Scientist: A methionine sits on one of the target's helices, beside the open edge of a β-sheet. That is our site on S-adenosylmethionine decarboxylase proenzyme from Dialister micraerophilus, and the starting design is a 63-residue minibinder.

Target sequence: MKQYIGKQLLIDCYRCNFENLMQQDQIIATLTKAAEDINMEIIKNFILQTDTDLLAIVYGNQSYISLRIYPFLNYASIDIYLFNKDLLPSKAMKIFRAALSPEQIRATTVKRGNFNLPLDMKPKTNTKSTTMHKIKNTGRKINKAGKKVVNIINIKKSRK

Starting binder: ETLTVIIDKKENKVTIYLDGKEVKVEYIDIGNELIFKVGGYEVIVYKNKNGRFEFMEIIDEDD

Predicted complex (target, then binder):
């Protein structure tokens, strides 16, 4: 029984190139492909452009994708909101990377609608780790190294 | 109950925060992808042809 009924993926894209999104039909095509990649059927869409930004939204069954573009900041904000458990929100990352060409991406996933919270409502710390895509033949040492904590900022240093 | 993944292409760097705290995470490098297991998620970081990190997917392992 799931502890939560929904989730959000919040994506900030910095130092973007908007050459592939200069026309509204390109924006709609990007959101249409993003919806397809997450298995979302679009019910409605909406575009509003102002002097400072453009907001595009596609809406589906218990779901939506929003894209807000700030051309003068080279910044784009993406919200993927899902209370539909058949959807795969991070599958949209590929098309947004292609459309926006960002130099930095910050993506945050949040679980929503948790009905098993403790009485004090305090967040739990996730401590479990699982392996789904292990490479065969790297040996038993990977499992021991796999339990060590490595600072992700030092991933370049660890790869020397 | 949050997971944040940050990719910086110029610095070729991946940073992961679990519940607001930066975490050090074991990974597997299979050439064109890095695979991380953290907090009940699988994070896949994709590289471009030059070996630089470009984007990620975040997969909930409850699926």
């Amino acid at each position: 029984m799931k502890q939560y009924i929904g989730k959000q993926l919040l994506i900030d894209c910095y130092r973007c190139n908007f050459e592939n999104l200069m026309q509204q039909d390109q924006i709609i095509a990007t959101l249409t492909k993003a919806a397809e990649d997450i298995n979302m059927e679009i019910i409605k869409n909406f575009i509003l452009q102002t002097d400072t930004d453009l907001l595009a939204i596609v809406y589906g069954n218990q779901s939506y994708i929003s894209l807000r573009i700030y051309p003068f900041l080279n910044y784009a904000s993406i919200d993927i909101y899902l209370f539909n458990k058949d959807l795969l929100p991070s599958k949209a990352m590929k098309i947004f990377r292609a459309a926006l060409s960002p130099e930095q991406i910050r993506a945050t996933t949040v679980k929503r609608g948790n009905f098993n919270l403790p009485l004090d409502m305090k967040p739990k710390t996730n401590t479990k780790s699982t392996t789904m895509h292990k490479i065969k033949n790297t040996g038993r040492k990977i499992n021991k190294a796999g339990k060590k904590v490595v600072n992700i900022i030092n991933i370049k240093k660890s790869r020397k | 109950e949050t997971l944040t993944v940050i990719i910086d292409k110029k610095e070729n760097k991946v940073t992961i925060y679990l519940d607001g705290k930066e975490v050090k995470v074991e990974y597997i490098d299979i050439g064109n992808e890095l695979i991380f297991k953290v907090g009940g998620y699988e994070v896949i970081v994709y590289k471009n042809k030059n070996g630089r990190f470009e984007f990620m997917e975040i997969i909930d392992e409850d699926d």

How do they fit together?

Colleague: Every structure and binding effect here is predicted by computer, not measured in a laboratory. The binder's first strand pairs with the target's strand from Glu103 to Thr109. Its sixth strand lies against the target helix carrying that methionine, Met93, along with Ser90, Lys91, Lys94 and Arg97. Its acidic tail reaches the target's Lys2, Lys7 and Lys111.

Scientist: What happens if we mutate the binder's Thr2 to Tyr, Val25 to Thr and Glu57 to Val?

Colleague: That design is expected to be a much weaker binder than the start. Glu57, on the sixth strand, originally rests against the target's Ser90 and forms a salt bridge with Lys91, which valine cannot do. The two loop positions have little or no contact beforehand. No reliable bound arrangement emerges for the variant, so the cause stays uncertain.

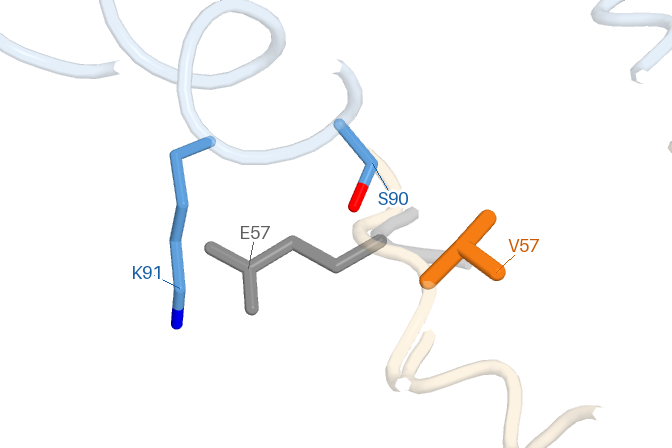
Glu57 to Val near the target's Ser90 and Lys91, overlaid on the earlier pose, with the old side chain gray, the new one orange and target residues blue. These views use one predicted model apiece and draw its polar contacts as dashes; the text follows the consensus of the predictions, so the two can differ.

Scientist: And the starting design with Val14 to Ile, Gly39 to Glu and Glu54 to Gln?

Colleague: It comes out behind in the prediction. Glu54, on the sixth strand, packs against the target's Arg97 and pairs with its charge, whereas neutral glutamine only grazes it. Ile14 and Glu39 pick up contacts with the target's Ile152 and His133. The lost salt bridge is a plausible cause, though not an isolated one.

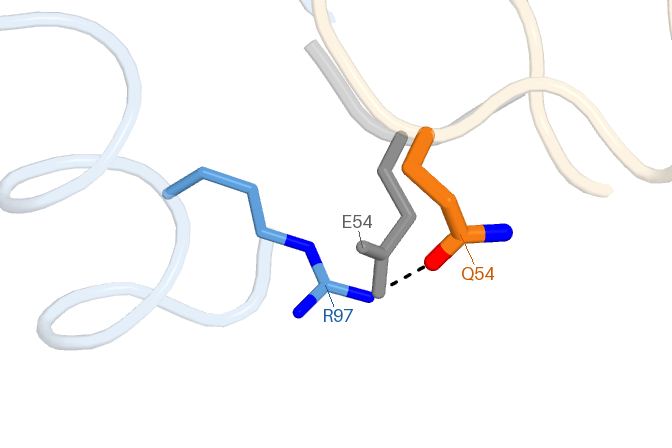
Glu54 to Gln beside the target's Arg97.

Scientist: What about Val25 to Pro alone?

Colleague: This one is expected to be a stronger binder, and it becomes the working design. Neither residue holds a steady contact with the target, and as the pose shifts, Asp60 loses a hydrogen bond to the target's Tyr4. The contacts don't explain the gain, though proline might stiffen this loop.

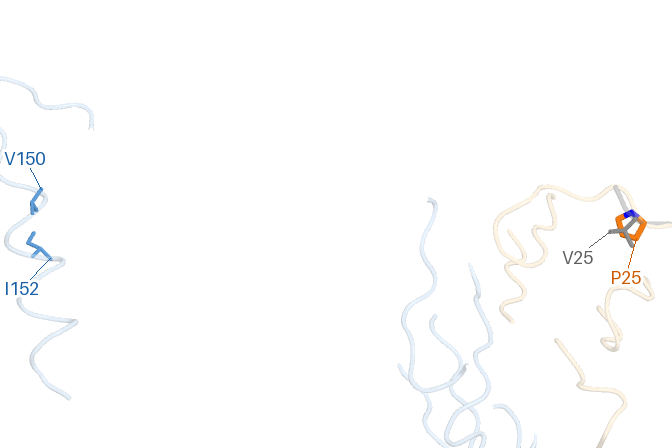
Val25 to Pro, shown with the target's Val150 and Ile152.

Scientist: Suppose we add Leu3 to Val, Lys9 to Thr and Lys37 to Ser.

Colleague: The design comes out ahead in the prediction, so all three mutations join Pro25 in the working design. On the first strand, Val3 keeps its backbone pairing with the target's Thr109 and trades leucine's packing for another hydrogen bond there. Thr9 stays paired with the target's Glu103 but no longer packs against it, and position 37 makes no steady contact. Valine suits strands, and shedding two lysines may suit a positively charged site, but the credit can't be divided.

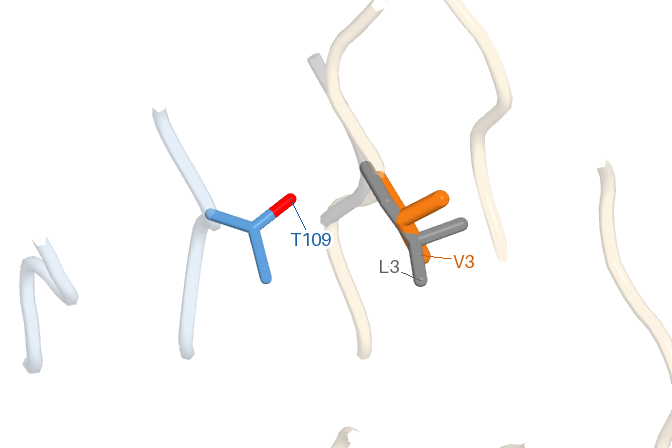
Leu3 to Val at the target's Thr109, with the old binder overlaid on the new pose.

Scientist: How does that design take Ile7 to Phe, Gly39 to Tyr and Tyr41 to His?

Colleague: It falls far behind in the prediction. Phe7 keeps the backbone pairing with the target's Ile105 and adds packing, while Tyr39 only brushes the target. But on the fifth strand, the smaller His41 largely gives up tyrosine's contact with the target's Thr109 and Lys111. Ile6 and Glu54 lose packing too, suggesting a poorer fit overall.

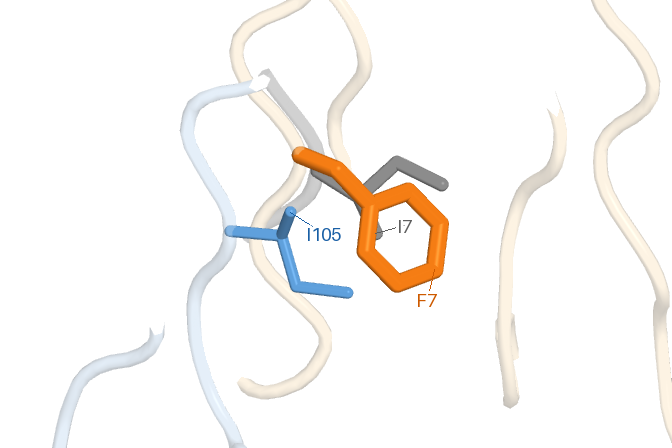
Ile7 to Phe at the target's Ile105, with the old binder overlaid on the new pose.

Scientist: What do Gly39 to Pro, Ile58 to Arg and Asp60 to Leu do?

Colleague: A much weaker binder is expected. Ile58, on the sixth strand, packs against the target's Ala107 and Thr109, and arginine loses the Ala107 contact. Leu60 still touches the target's Lys7 but cannot make aspartate's salt bridges to it and Lys2. Both mutations make the binder more positive near lysines, which probably hurts. Pro39 hardly reaches the target.

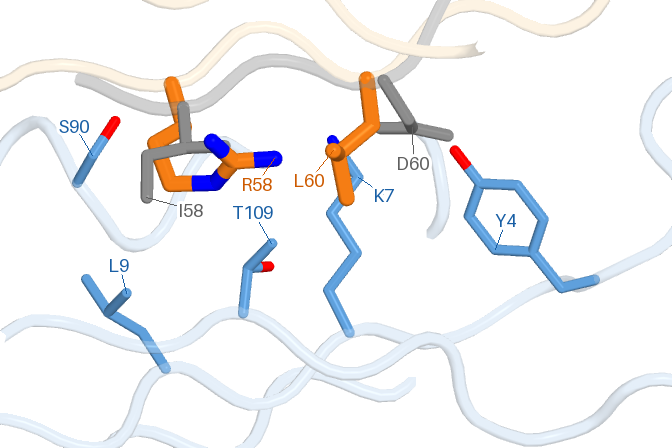
Ile58 to Arg and Asp60 to Leu among the target's Tyr4, Lys7, Leu9, Ser90 and Thr109, with the old binder overlaid on the new pose.

Scientist: How about Asp8 to Glu, Ser37 to Glu and Glu57 to Lys?

Colleague: The prediction puts it behind the working design. Asp8, ending the first strand, has a salt bridge to the target's Arg15 and a hydrogen bond to Gln104; the longer glutamate merely packs against Gln104. Lys57 replaces the salt bridge to the target's Lys91 with a like charge. Either loss could matter, while Glu37 makes only a glancing contact.

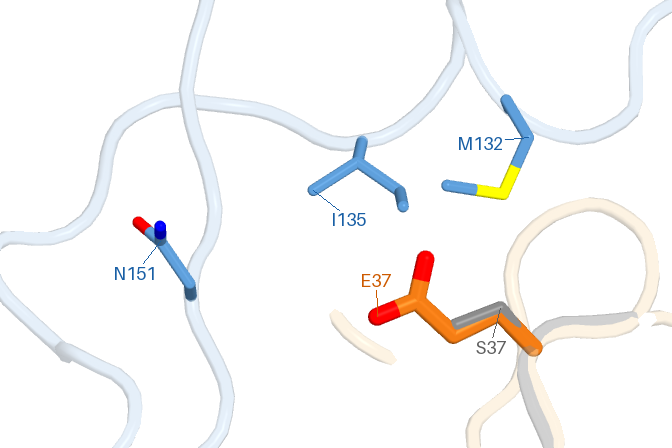
Ser37 to Glu, shown with the target's Met132, Ile135 and Asn151, with the old binder overlaid on the new pose.

Scientist: And Phe55 to Leu by itself?

Colleague: That is expected to be a weaker binder. Both side chains reach from the sixth strand to the target's Met93, Lys94 and Arg97, so the partners alone don't explain it. My inference is that a broad, flat ring covers the methionine and the long basic side chains better than leucine does.

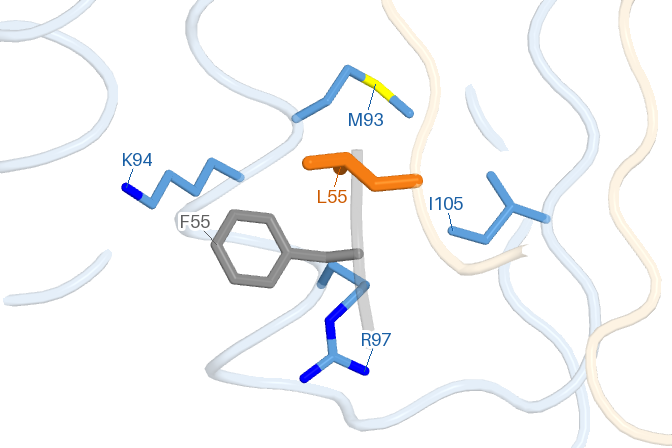
Phe55 to Leu against the target's Met93, Lys94, Arg97 and Ile105.

Scientist: Where do Val3 to Ile, Glu57 to Gln and Asp60 to Leu leave us?

Colleague: Behind the working design in the prediction. Ile3 stays paired with the target's Thr109, exchanging the extra hydrogen bond for packing. Gln57 still lies against the target's Ser90 and Lys91, and Leu60 packs on its Tyr4, Lys7 and Lys111, but both lose their salt bridges. Packing seems a poor substitute for charge here.

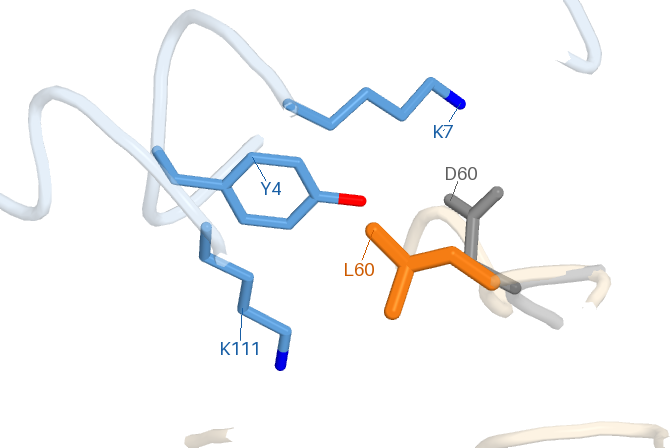
Asp60 to Leu near the target's Tyr4, Lys7 and Lys111, with the old binder overlaid on the new pose.

Scientist: What if we make Tyr27 to His, Met56 to Ile and Asp60 to Asn?

Colleague: The result is expected to be a weaker binder. Met56, on the sixth strand, spans the target's Met93, Ile105 and Ala107, and the shorter isoleucine misses Ile105. Asn60 makes a hydrogen bond to the target's Tyr4 in place of the salt bridges. Position 27 has no steady contact either way, leaving two likely causes.

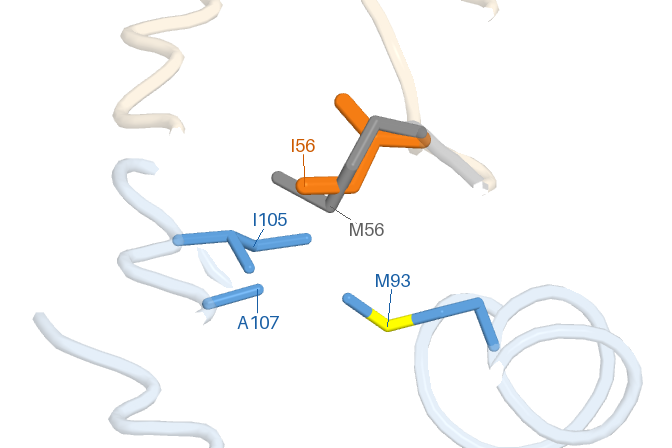
Met56 to Ile beside the target's Met93, Ile105 and Ala107.

Scientist: And Met56 to Tyr, with nothing else changed?

Colleague: It comes out far behind in the prediction. Tyrosine keeps the target's Met93 and Ala107 and adds a hydrogen bond to the Ala107 backbone, but it too loses Ile105. The binder's Tyr41 and Ile58 also each lose a packing contact. This hydrophobic patch probably suits a flexible chain better than a rigid ring with a polar tip.

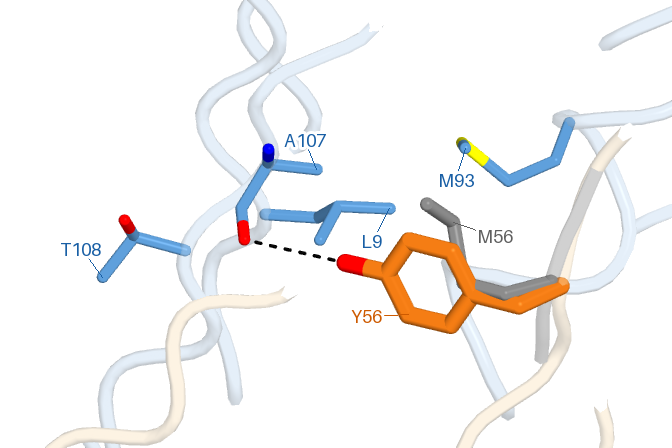
Met56 to Tyr among the target's Leu9, Met93, Ala107 and Thr108, with the old binder overlaid on the new pose.

Scientist: What comes of Ile16 to Val, Val38 to Ala and Lys47 to Tyr?

Colleague: That design is expected to be a much weaker binder. None of these strand positions steadily touches the target, before or after, yet the pose shifts and Ile6 and Glu54 lose packing. Trimming two hydrophobic side chains may loosen the binder's own fold, but that is only a guess.

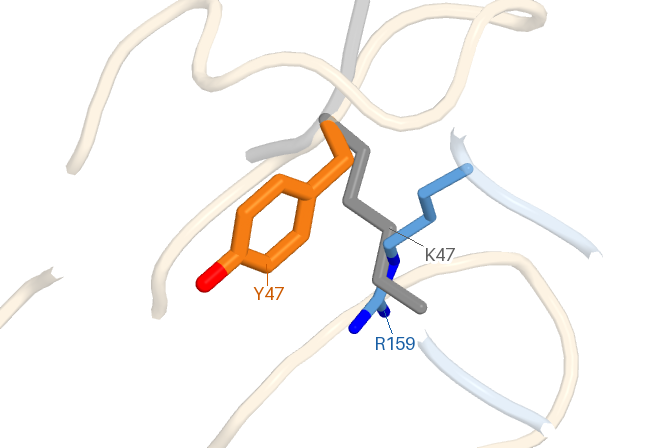
Lys47 to Tyr, shown with the target's Arg159, with the old binder overlaid on the new pose.

Scientist: Does Gly40 to Gln change anything?

Colleague: It comes out about level in the prediction, so the working design keeps glycine. This loop position has no steady target contact with either residue and seems to have room for a side chain.

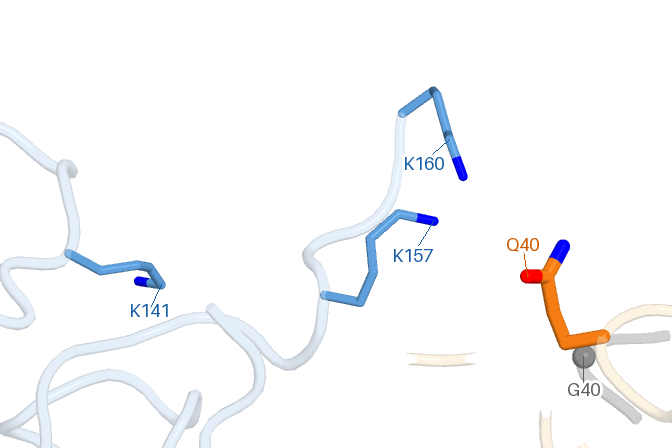
Gly40 to Gln, shown with the target's Lys141, Lys157 and Lys160.

Scientist: How about Glu1 to Ser, Glu54 to Asp and Asp62 to Asn?

Colleague: Expected binding is about the same, and these mutations aren't kept. Asp54 preserves glutamate's salt bridge, packing and backbone hydrogen bond with the target's Arg97. Set beside the earlier glutamine, that suggests charge matters more than length. Position 1 only skims the target either way, and Asn62 gives up a salt bridge to the target's Lys2 without an evident net cost.

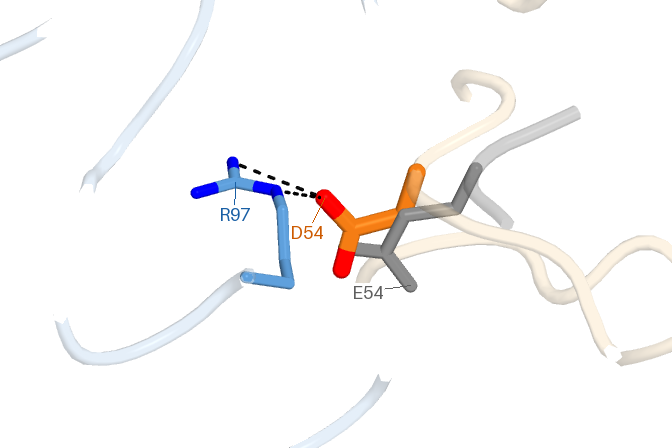
Glu54 to Asp beside the target's Arg97.

Scientist: What about Glu1 to Phe, Glu26 to Asn and Phe55 to Ile?

Colleague: The prediction leaves it far behind. Phe1 and Asn26, both in loops, make no steady contact. Ile55 keeps the ring's three partners and adds the target's Ile105, so lost contacts don't account for the drop. It agrees with the leucine result in favoring a ring, although removing two negative charges may contribute.

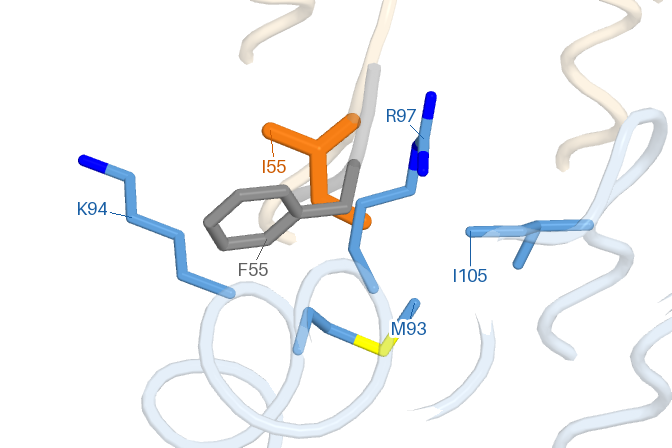
Phe55 to Ile against the target's Met93, Lys94, Arg97 and Ile105.

Scientist: And Val3 to Tyr, Ile7 to Leu and Asp60 to Glu?

Colleague: This is expected to be a much weaker binder. Tyr3 and Leu7 keep their backbone pairing and add packing on the target's Thr109 and Ile105, though valine's extra hydrogen bond goes. Glu60 retains the salt bridge to the target's Lys2 and swaps Lys7 for Lys111. Meanwhile, Phe55 loses the target's Met93 and Ile58 loses Thr109. The reshaped side chains may pull the sixth strand out of place.

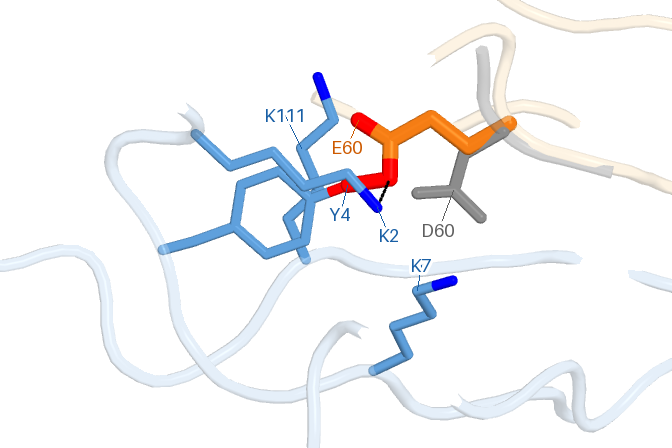
Asp60 to Glu among the target's Lys2, Tyr4, Lys7 and Lys111, with the old binder overlaid on the new pose.

Scientist: Which design is best overall?

Colleague: The one carrying Leu3 to Val, Lys9 to Thr, Val25 to Pro and Lys37 to Ser. It is expected to be a stronger binder than the start, and its interface is modelled with confidence.

Final binder: ETVTVIIDTKENKVTIYLDGKEVKPEYIDIGNELIFSVGGYEVIVYKNKNGRFEFMEIIDEDD

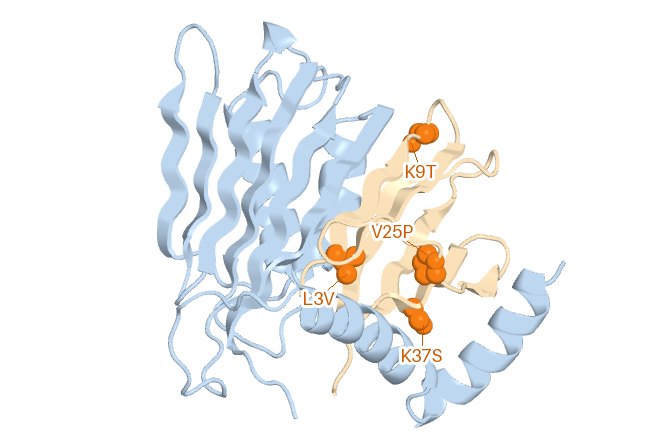
The final complex, with the target pale blue, the binder pale orange and the side chains that differ from the start as orange spheres.

Scientist: So what does this target want from a binder?

Colleague: The predictions favor a strand that pairs through binder positions 3, 5, 7 and 9 with the target's Thr109, Ala107, Ile105 and Glu103, using compact, β-branched side chains. Beside it, they favor an aromatic ring at 55 over the target's Met93, Lys94 and Arg97, and a flexible methionine at 56 reaching Ile105. Those two positions have support from single mutations. The binder's Tyr41 and Ile58 complete the packing around the target's Thr109.

Around that center, the predictions favor acids facing the target's basic residues: Asp8 at Arg15, Glu or Asp at 54 at Arg97, Glu57 at Lys91, and Asp60 at Lys2 and Lys7. That evidence comes from combined mutations, so it is less certain. They argue against neutralizing or reversing those charges, losing the ring at 55, putting a ring at 56 or in the pairing strand, and possibly trimming the hydrophobic residues on the binder's other strands.